Designing a minibinder against a Sphingobacterium DUF4296 protein

The target is a DUF4296 domain-containing protein from Sphingobacterium.

Target sequence: MTHSRLLFLTFLSIALLTACEVGKKVDRTNYDHLTIEELAKGDQLIDFSDSMLMGPIDINKLTNDDAKIAKAAVYRIYSNLELKDNQYLFRVKDAEKLHLSERVFDKYVKDIEEMNAHVRKEDEMEKLEPISSEYLNSLLK

Starting binder: NEALEKLRETLEFLRDHGQTAAAAKLEEAIRKIESGESKEIVFFFKSGEPGFQMFVRFEADEDDPDKAKLTVLQFPVADPQ

Predicted structure:
Amino acid sequence: MTHSRLLFLTFLSIALLTACEVGKKVDRTNYDHLTIEELAKGDQLIDFSDSMLMGPIDINKLTNDDAKIAKAAVYRIYSNLELKDNQYLFRVKDAEKLHLSERVFDKYVKDIEEMNAHVRKEDEMEKLEPISSEYLNSLLK
Amino acid sequence: NEALEKLRETLEFLRDHGQTAAAAKLEEAIRKIESGESKEIVFFFKSGEPGFQMFVRFEADEDDPDKAKLTVLQFPVADPQ
Repeated sequence: MTHSRLLFLTFLSIALLTACEVGKKVDRTNYDHLTIEELAKGDQLIDFSDSMLMGPIDINKLTNDDAKIAKAAVYRIYSNLELKDNQYLFRVKDAEKLHLSERVFDKYVKDIEEMNAHVRKEDEMEKLEPISSEYLNSLLK
Repeated sequence: NEALEKLRETLEFLRDHGQTAAAAKLEEAIRKIESGESKEIVFFFKSGEPGFQMFVRFEADEDDPDKAKLTVLQFPVADPQ
């Protein structure tokens, strides 16, 4: 009896730890009452649906709610970039500080670093443009 | 193949935004993938208009077409201001 209870407690601790780590908040927060600007500049955690994460995002094919989420995420990422030596570099390389889920942040890091690596090989022929603040502000409308 | 479908959506986006030369180049690259002449697309497009950039990389998987890799990084369409 006593040894069986000890084994059960050990299993429960491991299962709870695993469940907590796996179940870390990927649930969407309620964005319905926020404008795009309020979401983009706020501290609400942004996550994508699995379909938004798996491939390219065409804002014109998203529901209005998903487009708001995508625009806000792009705003946070792109406003966190600086152009140096023909590369977009992250000013803050930390998903938590940008209030993005790890999987959304990691997707953008991977995609931007892949583009940086490509243009670096083609440096004299392919120059990255600076990201204008006017262009970023257009995402908020 | 979902990756090829996303490439065709990217092609349609370029056409819809009047980027006919870039669209023609991407369309030719897609045809080479479909015919087996090529296993890779690397496409960087920069408009002569400021603030419009697109990077597309497609890599076919030699053994499994469903394992093709696609990267598309794009900026929103330029604000008409």

Every structure and every effect on binding here is a prediction model's presumably sensible guess, and none has been measured.

Step 1. The loop swap p.Gly48His is predicted to be neutral. Neither glycine nor histidine keeps a contact with the target, and the starting design remains the baseline.

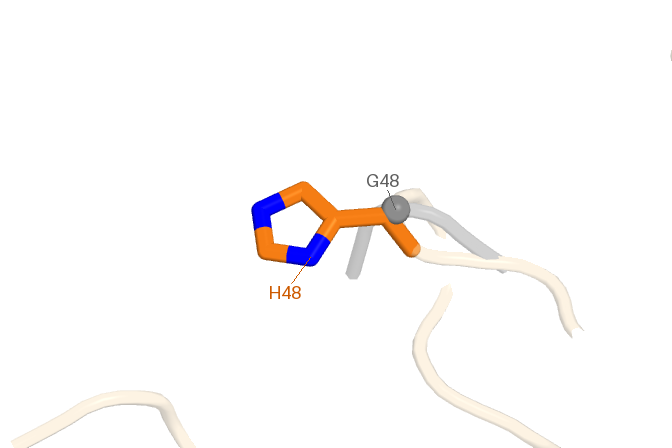
The p.Gly48His site, with the old side chain gray and the new one orange; target residues, blue in close-ups, are too distant to appear. Throughout, dashed lines are the polar contacts of just the one model drawn; the text follows the consensus of the predictions, so the two can differ.

Step 2. In strand 3, p.Leu70Glu is inferior by the score. Leucine has no lasting target contact, and glutamate only grazes target Gly55. The binder shifts and picks up contacts with target Met54 and Ser132, so the contacts leave the setback unexplained.

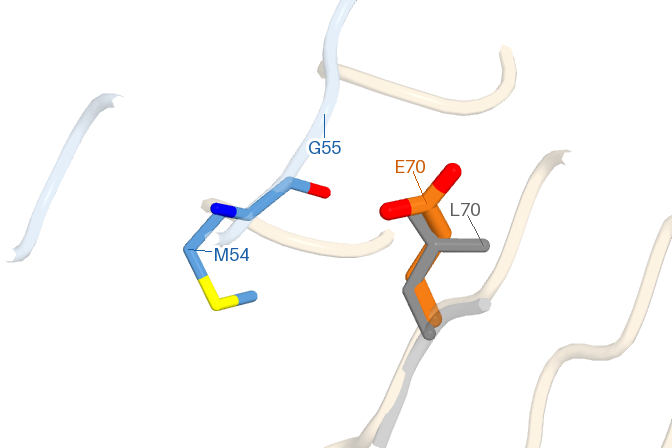
p.Leu70Glu near target Met54 and Gly55, with the old binder overlaid on the new pose.

Step 3. The strand 1 swap p.Lys46Phe is predicted to be strongly deleterious. Lysine forms a salt bridge with target Glu129 and a hydrogen bond to the backbone of target Lys127. Phenylalanine still rests against Glu129 but can make neither bond, which probably explains the cost.

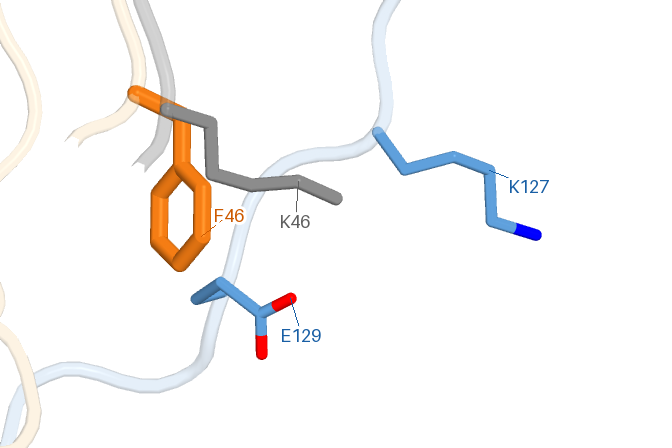
p.Lys46Phe beside target Lys127 and Glu129.

Step 4. Together, p.Glu2Arg, p.Gln53Lys, p.Phe55Ile and p.Asp79Glu are far inferior by the score. The binder can no longer be placed reliably. Its Glu2 and Asp79 only brush the target in the baseline, so suspicion falls on strand 2, where Gln53 hydrogen-bonds to target Tyr88 and Glu129, and Phe55 covers target Glu114, Met115 and His118.

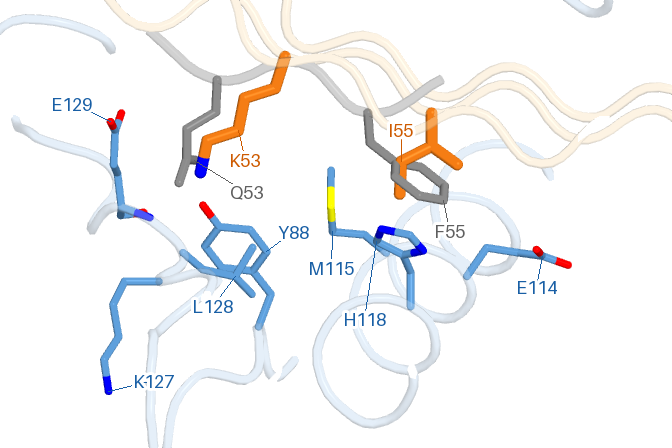
p.Gln53Lys and p.Phe55Ile with target Tyr88, Glu114, Met115, His118 and Glu129.

Step 5. The set p.Phe55Ser, p.Phe75Met, p.Pro76Tyr and p.Val77Leu is predicted to be deleterious. In a shifted pose, the small Ser55 reaches only target Met115. On strand 3, Met75 keeps the old partners and adds Met115, while Tyr76 trades packing against target Tyr78 for a backbone hydrogen bond. Leu77 has no stable contact. The missing ring at 55 is a plausible cause, though not isolated here.

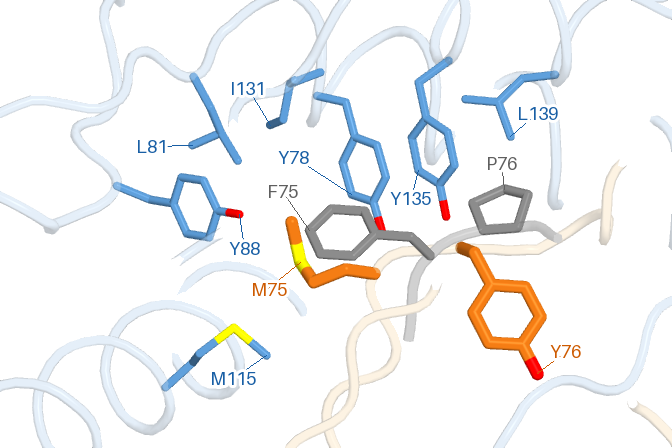
p.Phe75Met and p.Pro76Tyr among target Tyr78, Tyr88, Met115, Ile131 and Tyr135.

Step 6. Combining p.Lys46Ala, p.Gly51Leu, p.Phe55Met and p.Asp79His is predicted to be strongly deleterious. No trustworthy pose emerges. Binder loop positions 51 and 79 only skim target Tyr135 in the baseline, so losing the Lys46 bonds and the Phe55 ring seems the likelier explanation.

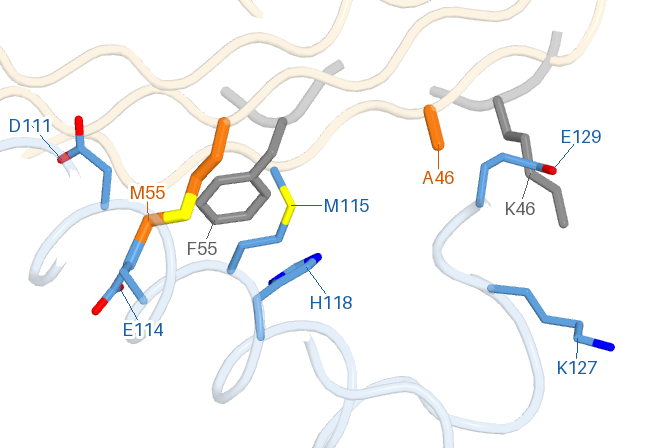
p.Phe55Met and p.Lys46Ala with target Glu114, Met115, His118, Lys127 and Glu129.

Step 7. A design with p.Phe44Trp, p.Arg57Tyr and p.Leu73Ala, one swap per strand, is inferior by the score. The pose moves, and both new rings reach target His118. However, Tyr57 cannot replace arginine's salt bridge to target Glu114, and Ala73 gives up leucine's packing against target Ile112 and Met115. These losses may outweigh the added aromatic contact.

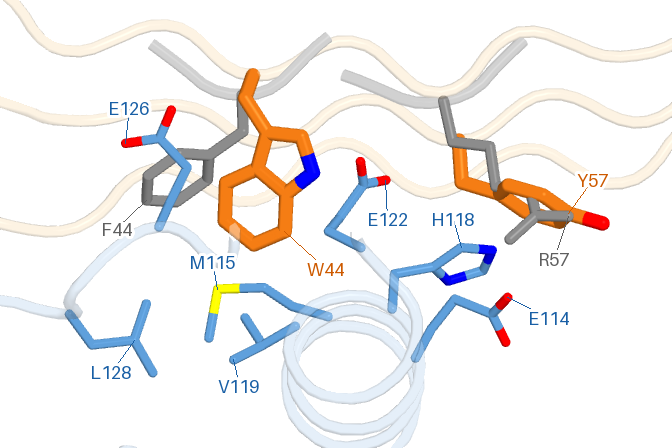
p.Phe44Trp and p.Arg57Tyr against target Glu114, Met115, His118, Val119 and Leu128.

Step 8. On its own, p.Phe55Val is far inferior by the score. Valine still touches target Met115 and His118 but loses Glu114. The binder shifts, separating its Val42 from target His118 and its Phe44 from target Leu128. Phenylalanine's broad ring apparently helps seat the sheet on this target helix.

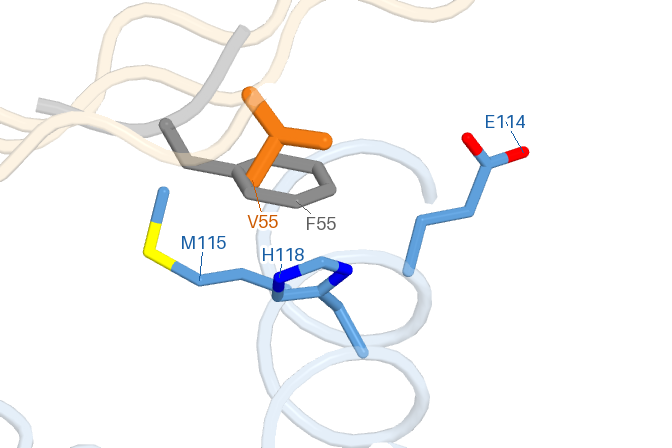
p.Phe55Val facing target Glu114, Met115 and His118.

Step 9. The swaps p.Lys6Pro, p.Gln53Thr, p.Arg57Tyr and p.Pro76Lys are predicted to be deleterious. Pro6 in helix 1 still meets target Pro56, but Thr53 loses glutamine's hydrogen bonds, and Lys76 loses proline's packing against target Tyr78 and Tyr135. In the altered pose, the salt bridges from binder positions 46 and 57 are gone too. Any of these losses could contribute.

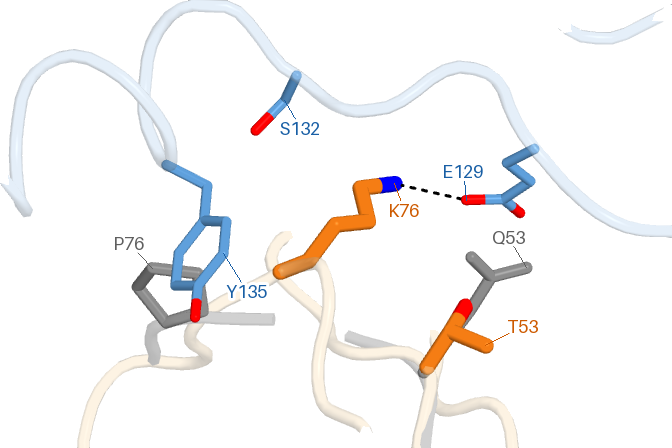
p.Pro76Lys and p.Gln53Thr near target Glu129, Ser132 and Tyr135, with the old binder overlaid on the new pose.

Step 10. With p.His17Arg, p.Arg57Lys and p.Phe75Ile, the design is superior by the score and becomes the baseline. Ile75 keeps phenylalanine's contacts with target Tyr78, Tyr88 and Ile131 and adds Met115, suggesting that a branched side chain suits this hydrophobic patch. Lys57 preserves the bridge to target Glu114. On helix 1, Arg17 grazes target Asn60, and Glu12 gains a bridge to target Lys61. No single swap can claim the credit.

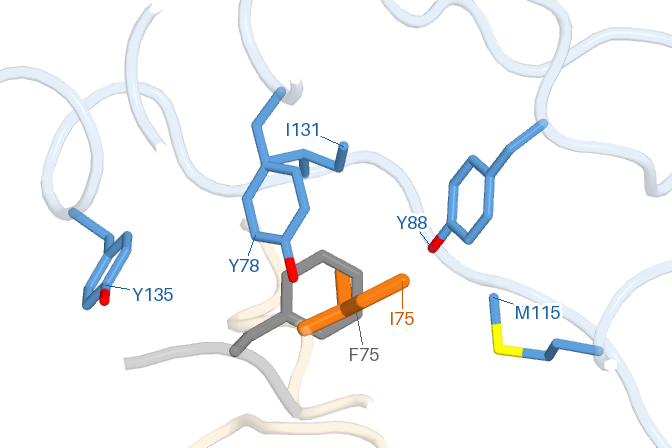
p.Phe75Ile among target Tyr78, Tyr88, Met115, Ile131 and Tyr135.

Step 11. In the binder's tail, p.Asp79Pro is predicted to be beneficial, and it is carried forward. Neither residue holds a target contact, but binder Gln74 gains a hydrogen bond to the backbone of target Ile57. The effect may be indirect, through a stiffer tail or the removal of a charge.

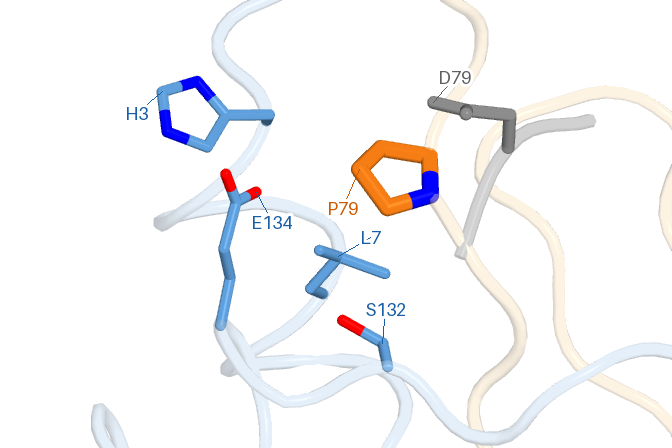
p.Asp79Pro near target His3, Leu7, Ser132 and Glu134, with the old binder overlaid on the new pose.

Step 12. Adding p.Arg17Lys, p.Phe44Asn, p.Pro76Met and p.Pro79Phe gives a design inferior by the score. The pose shifts, and Phe79 finds hydrophobic partners, including target Ile57 and Leu139. Meanwhile Asn44 hydrogen-bonds to target Glu126 but abandons Met115 and Leu128, Met76 loses proline's packing and its backbone bond to target Ser132, and Lys17 lacks the baseline's bridge to target Asp58. The new patch apparently cannot compensate.

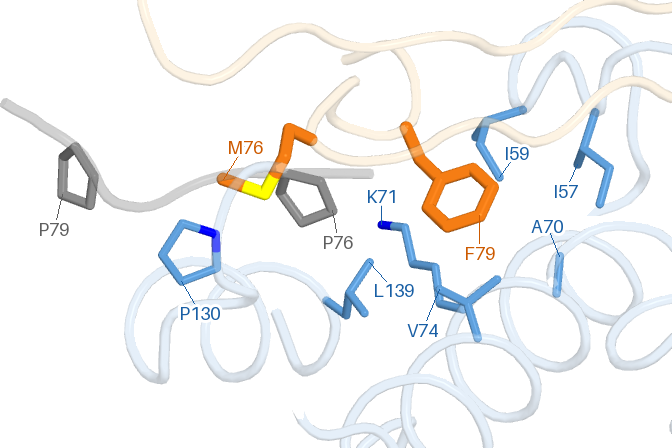
p.Pro76Met and p.Pro79Phe with target Ile57, Ile59, Val74, Pro130 and Leu139.

Step 13. The loop swap p.Glu49Pro is predicted to be deleterious. Neither residue engages the target steadily, although binder Val72 loses touch with target Ile57. Proline may constrain the loop awkwardly, but the contacts offer no direct explanation.

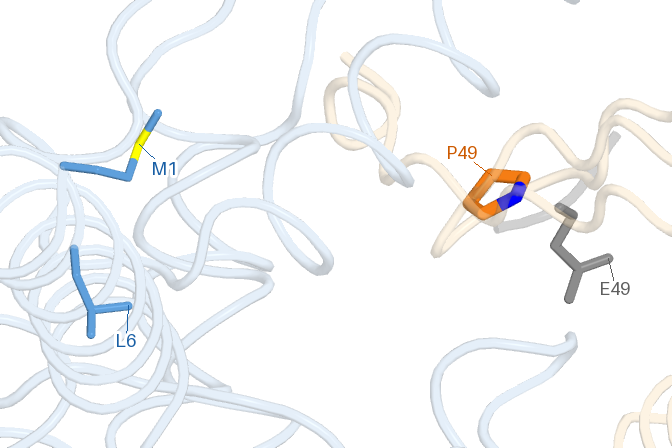
p.Glu49Pro near target Met1 and Leu6.

Step 14. Taken together, p.Glu2Asp, p.Glu12Asp, p.Glu49Lys and p.Phe52Tyr are inferior by the score. On helix 1, Asp2 loses the packing against target Met54, and Asp12 loses the bridge to target Lys61. Aspartate has glutamate's charge but is one carbon shorter, so reach may be the problem. Binder positions 49 and 52 stay off the interface.

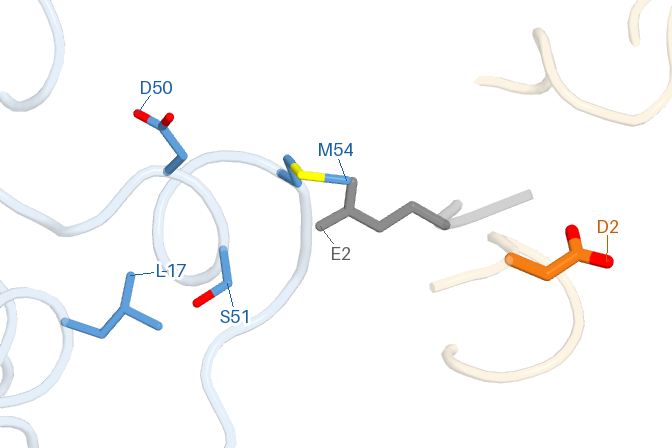
p.Glu2Asp near target Leu17, Asp50, Ser51 and Met54.

Step 15. The combination of p.Ala3Thr, p.Glu49Asp, p.Phe52Trp and p.Leu73Ala is predicted to be deleterious. The first three positions have little or no target contact before or after. Ala73 retains target Asp111 and Met115 but loses Tyr108 and Ile112, and the bridge from binder Glu12 also goes. As in step 7, alanine looks too small for this site.

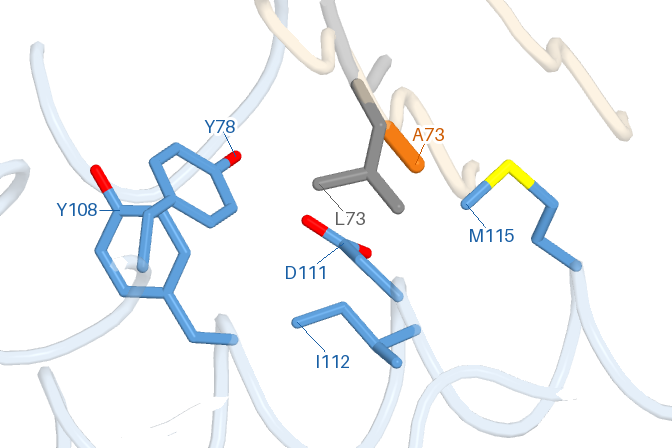
p.Leu73Ala facing target Tyr78, Tyr108, Asp111, Ile112 and Met115.

Step 16. Introducing p.Arg17Asn, p.Lys69Asp, p.Gln74Asn and p.Val77Ile is predicted to be beneficial, and all four join the baseline. On strand 3, Asp69 forms a salt bridge with target Lys110 where lysine had no partner, and the neighboring Leu70 backbone bonds to target Lys107. Asn74 keeps the bond to target Ile57 but not to Tyr78, Ile77 still lies against target Glu129, and Asn17 drops the bridge to target Asp58. The charge reversal is an appealing explanation, but it is not tested alone.

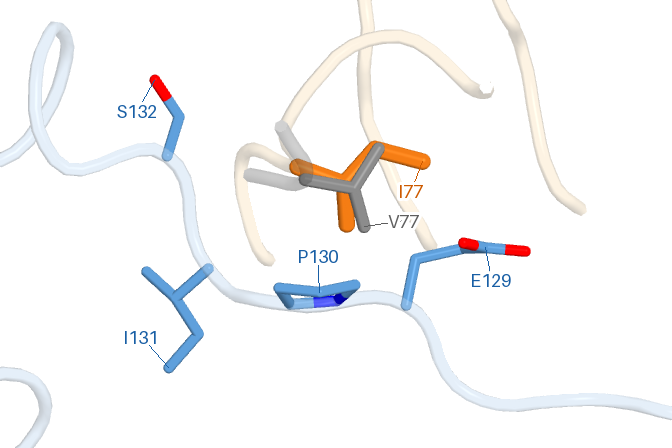
p.Val77Ile beside target Glu129, Pro130, Ile131 and Ser132.

Step 17. By the score, p.Gln53Asn, p.Leu73Ile and p.Ile75Arg make a far inferior design. Ile73 keeps leucine's partners, but the shorter Asn53 loses glutamine's hydrogen bonds. In a shifted pose, Arg75 bonds to target Tyr88 and the backbone of Glu129 and Pro130, while leaving Met115 and Ile131. A charged group is probably a poor substitute for hydrophobic packing here.

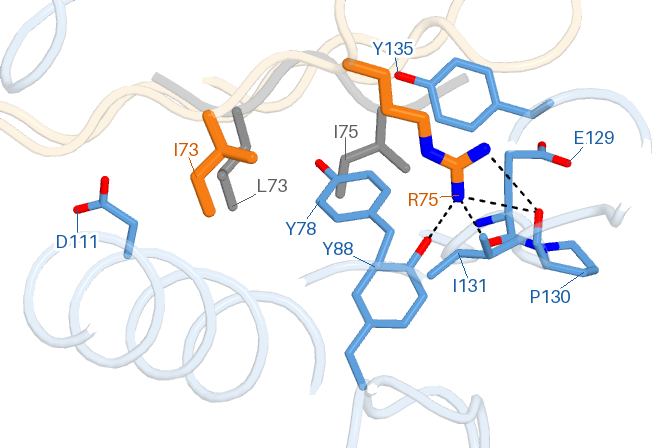
p.Ile75Arg and p.Leu73Ile with target Tyr78, Tyr88, Asp111, Glu129, Pro130 and Tyr135.

Step 18. The group p.Gln53Phe, p.Phe55Tyr, p.Ile75Glu and p.Ala78Tyr is predicted to be strongly deleterious. Tyr55 keeps the old contacts, but Phe53 exchanges hydrogen bonds for packing, and Glu75 leaves target Tyr88, Met115 and Ile131. As the binder moves, Tyr78 meets target Asn60 in place of the backbone bond to Pro130, and binder Lys57 loses its bridge. Charge at 75 and lost bonds at 53 are again suspects, but they cannot be separated.

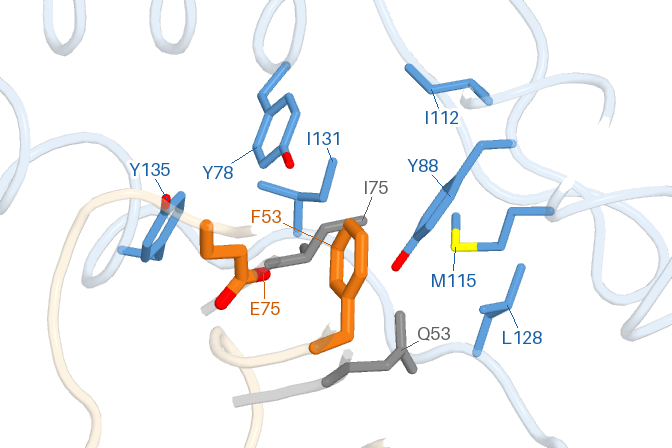
p.Ile75Glu and p.Gln53Phe among target Tyr78, Tyr88, Met115, Ile131 and Tyr135.

The best design is the one from step 16, far superior to the start by the score and with a confidently predicted interface. It carries p.His17Asn, p.Arg57Lys, p.Lys69Asp, p.Gln74Asn, p.Phe75Ile, p.Val77Ile and p.Asp79Pro.

Final binder: NEALEKLRETLEFLRDNGQTAAAAKLEEAIRKIESGESKEIVFFFKSGEPGFQMFVKFEADEDDPDKADLTVLNIPIAPPQ

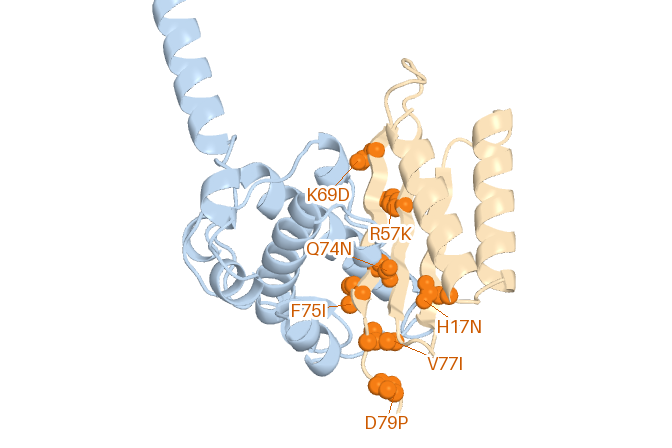
The final complex, with the target pale blue, the binder pale orange and the side chains that differ from the start as orange spheres.

For this target, the predictions favor a binder sheet with a hydrophobic center. Phe44 and Phe55 cover the target helix around His118, Leu73 reaches target Ile112 and Met115, and Ile75 sits among target Tyr78, Tyr88 and Ile131, with Pro76 against target Tyr135.

Around that center, they favor polar side chains of matching charge and sufficient length. Binder Lys46 pairs with target Glu129, Gln53 with Tyr88, a positive residue at 57 with Glu114, Asp69 with Lys110, and Glu12 with Lys61. Single swaps support Lys46, Phe55 and the tail's Pro79, while the other preferences are inferred from grouped changes.

The predictions discourage shrinking binder positions 55 or 73, placing a charge at 75, and giving up the bonds made by 46 and 53. They also disfavor proline at 49 and glutamate at 70, even though the residues these replace had no steady hold on the target when swapped.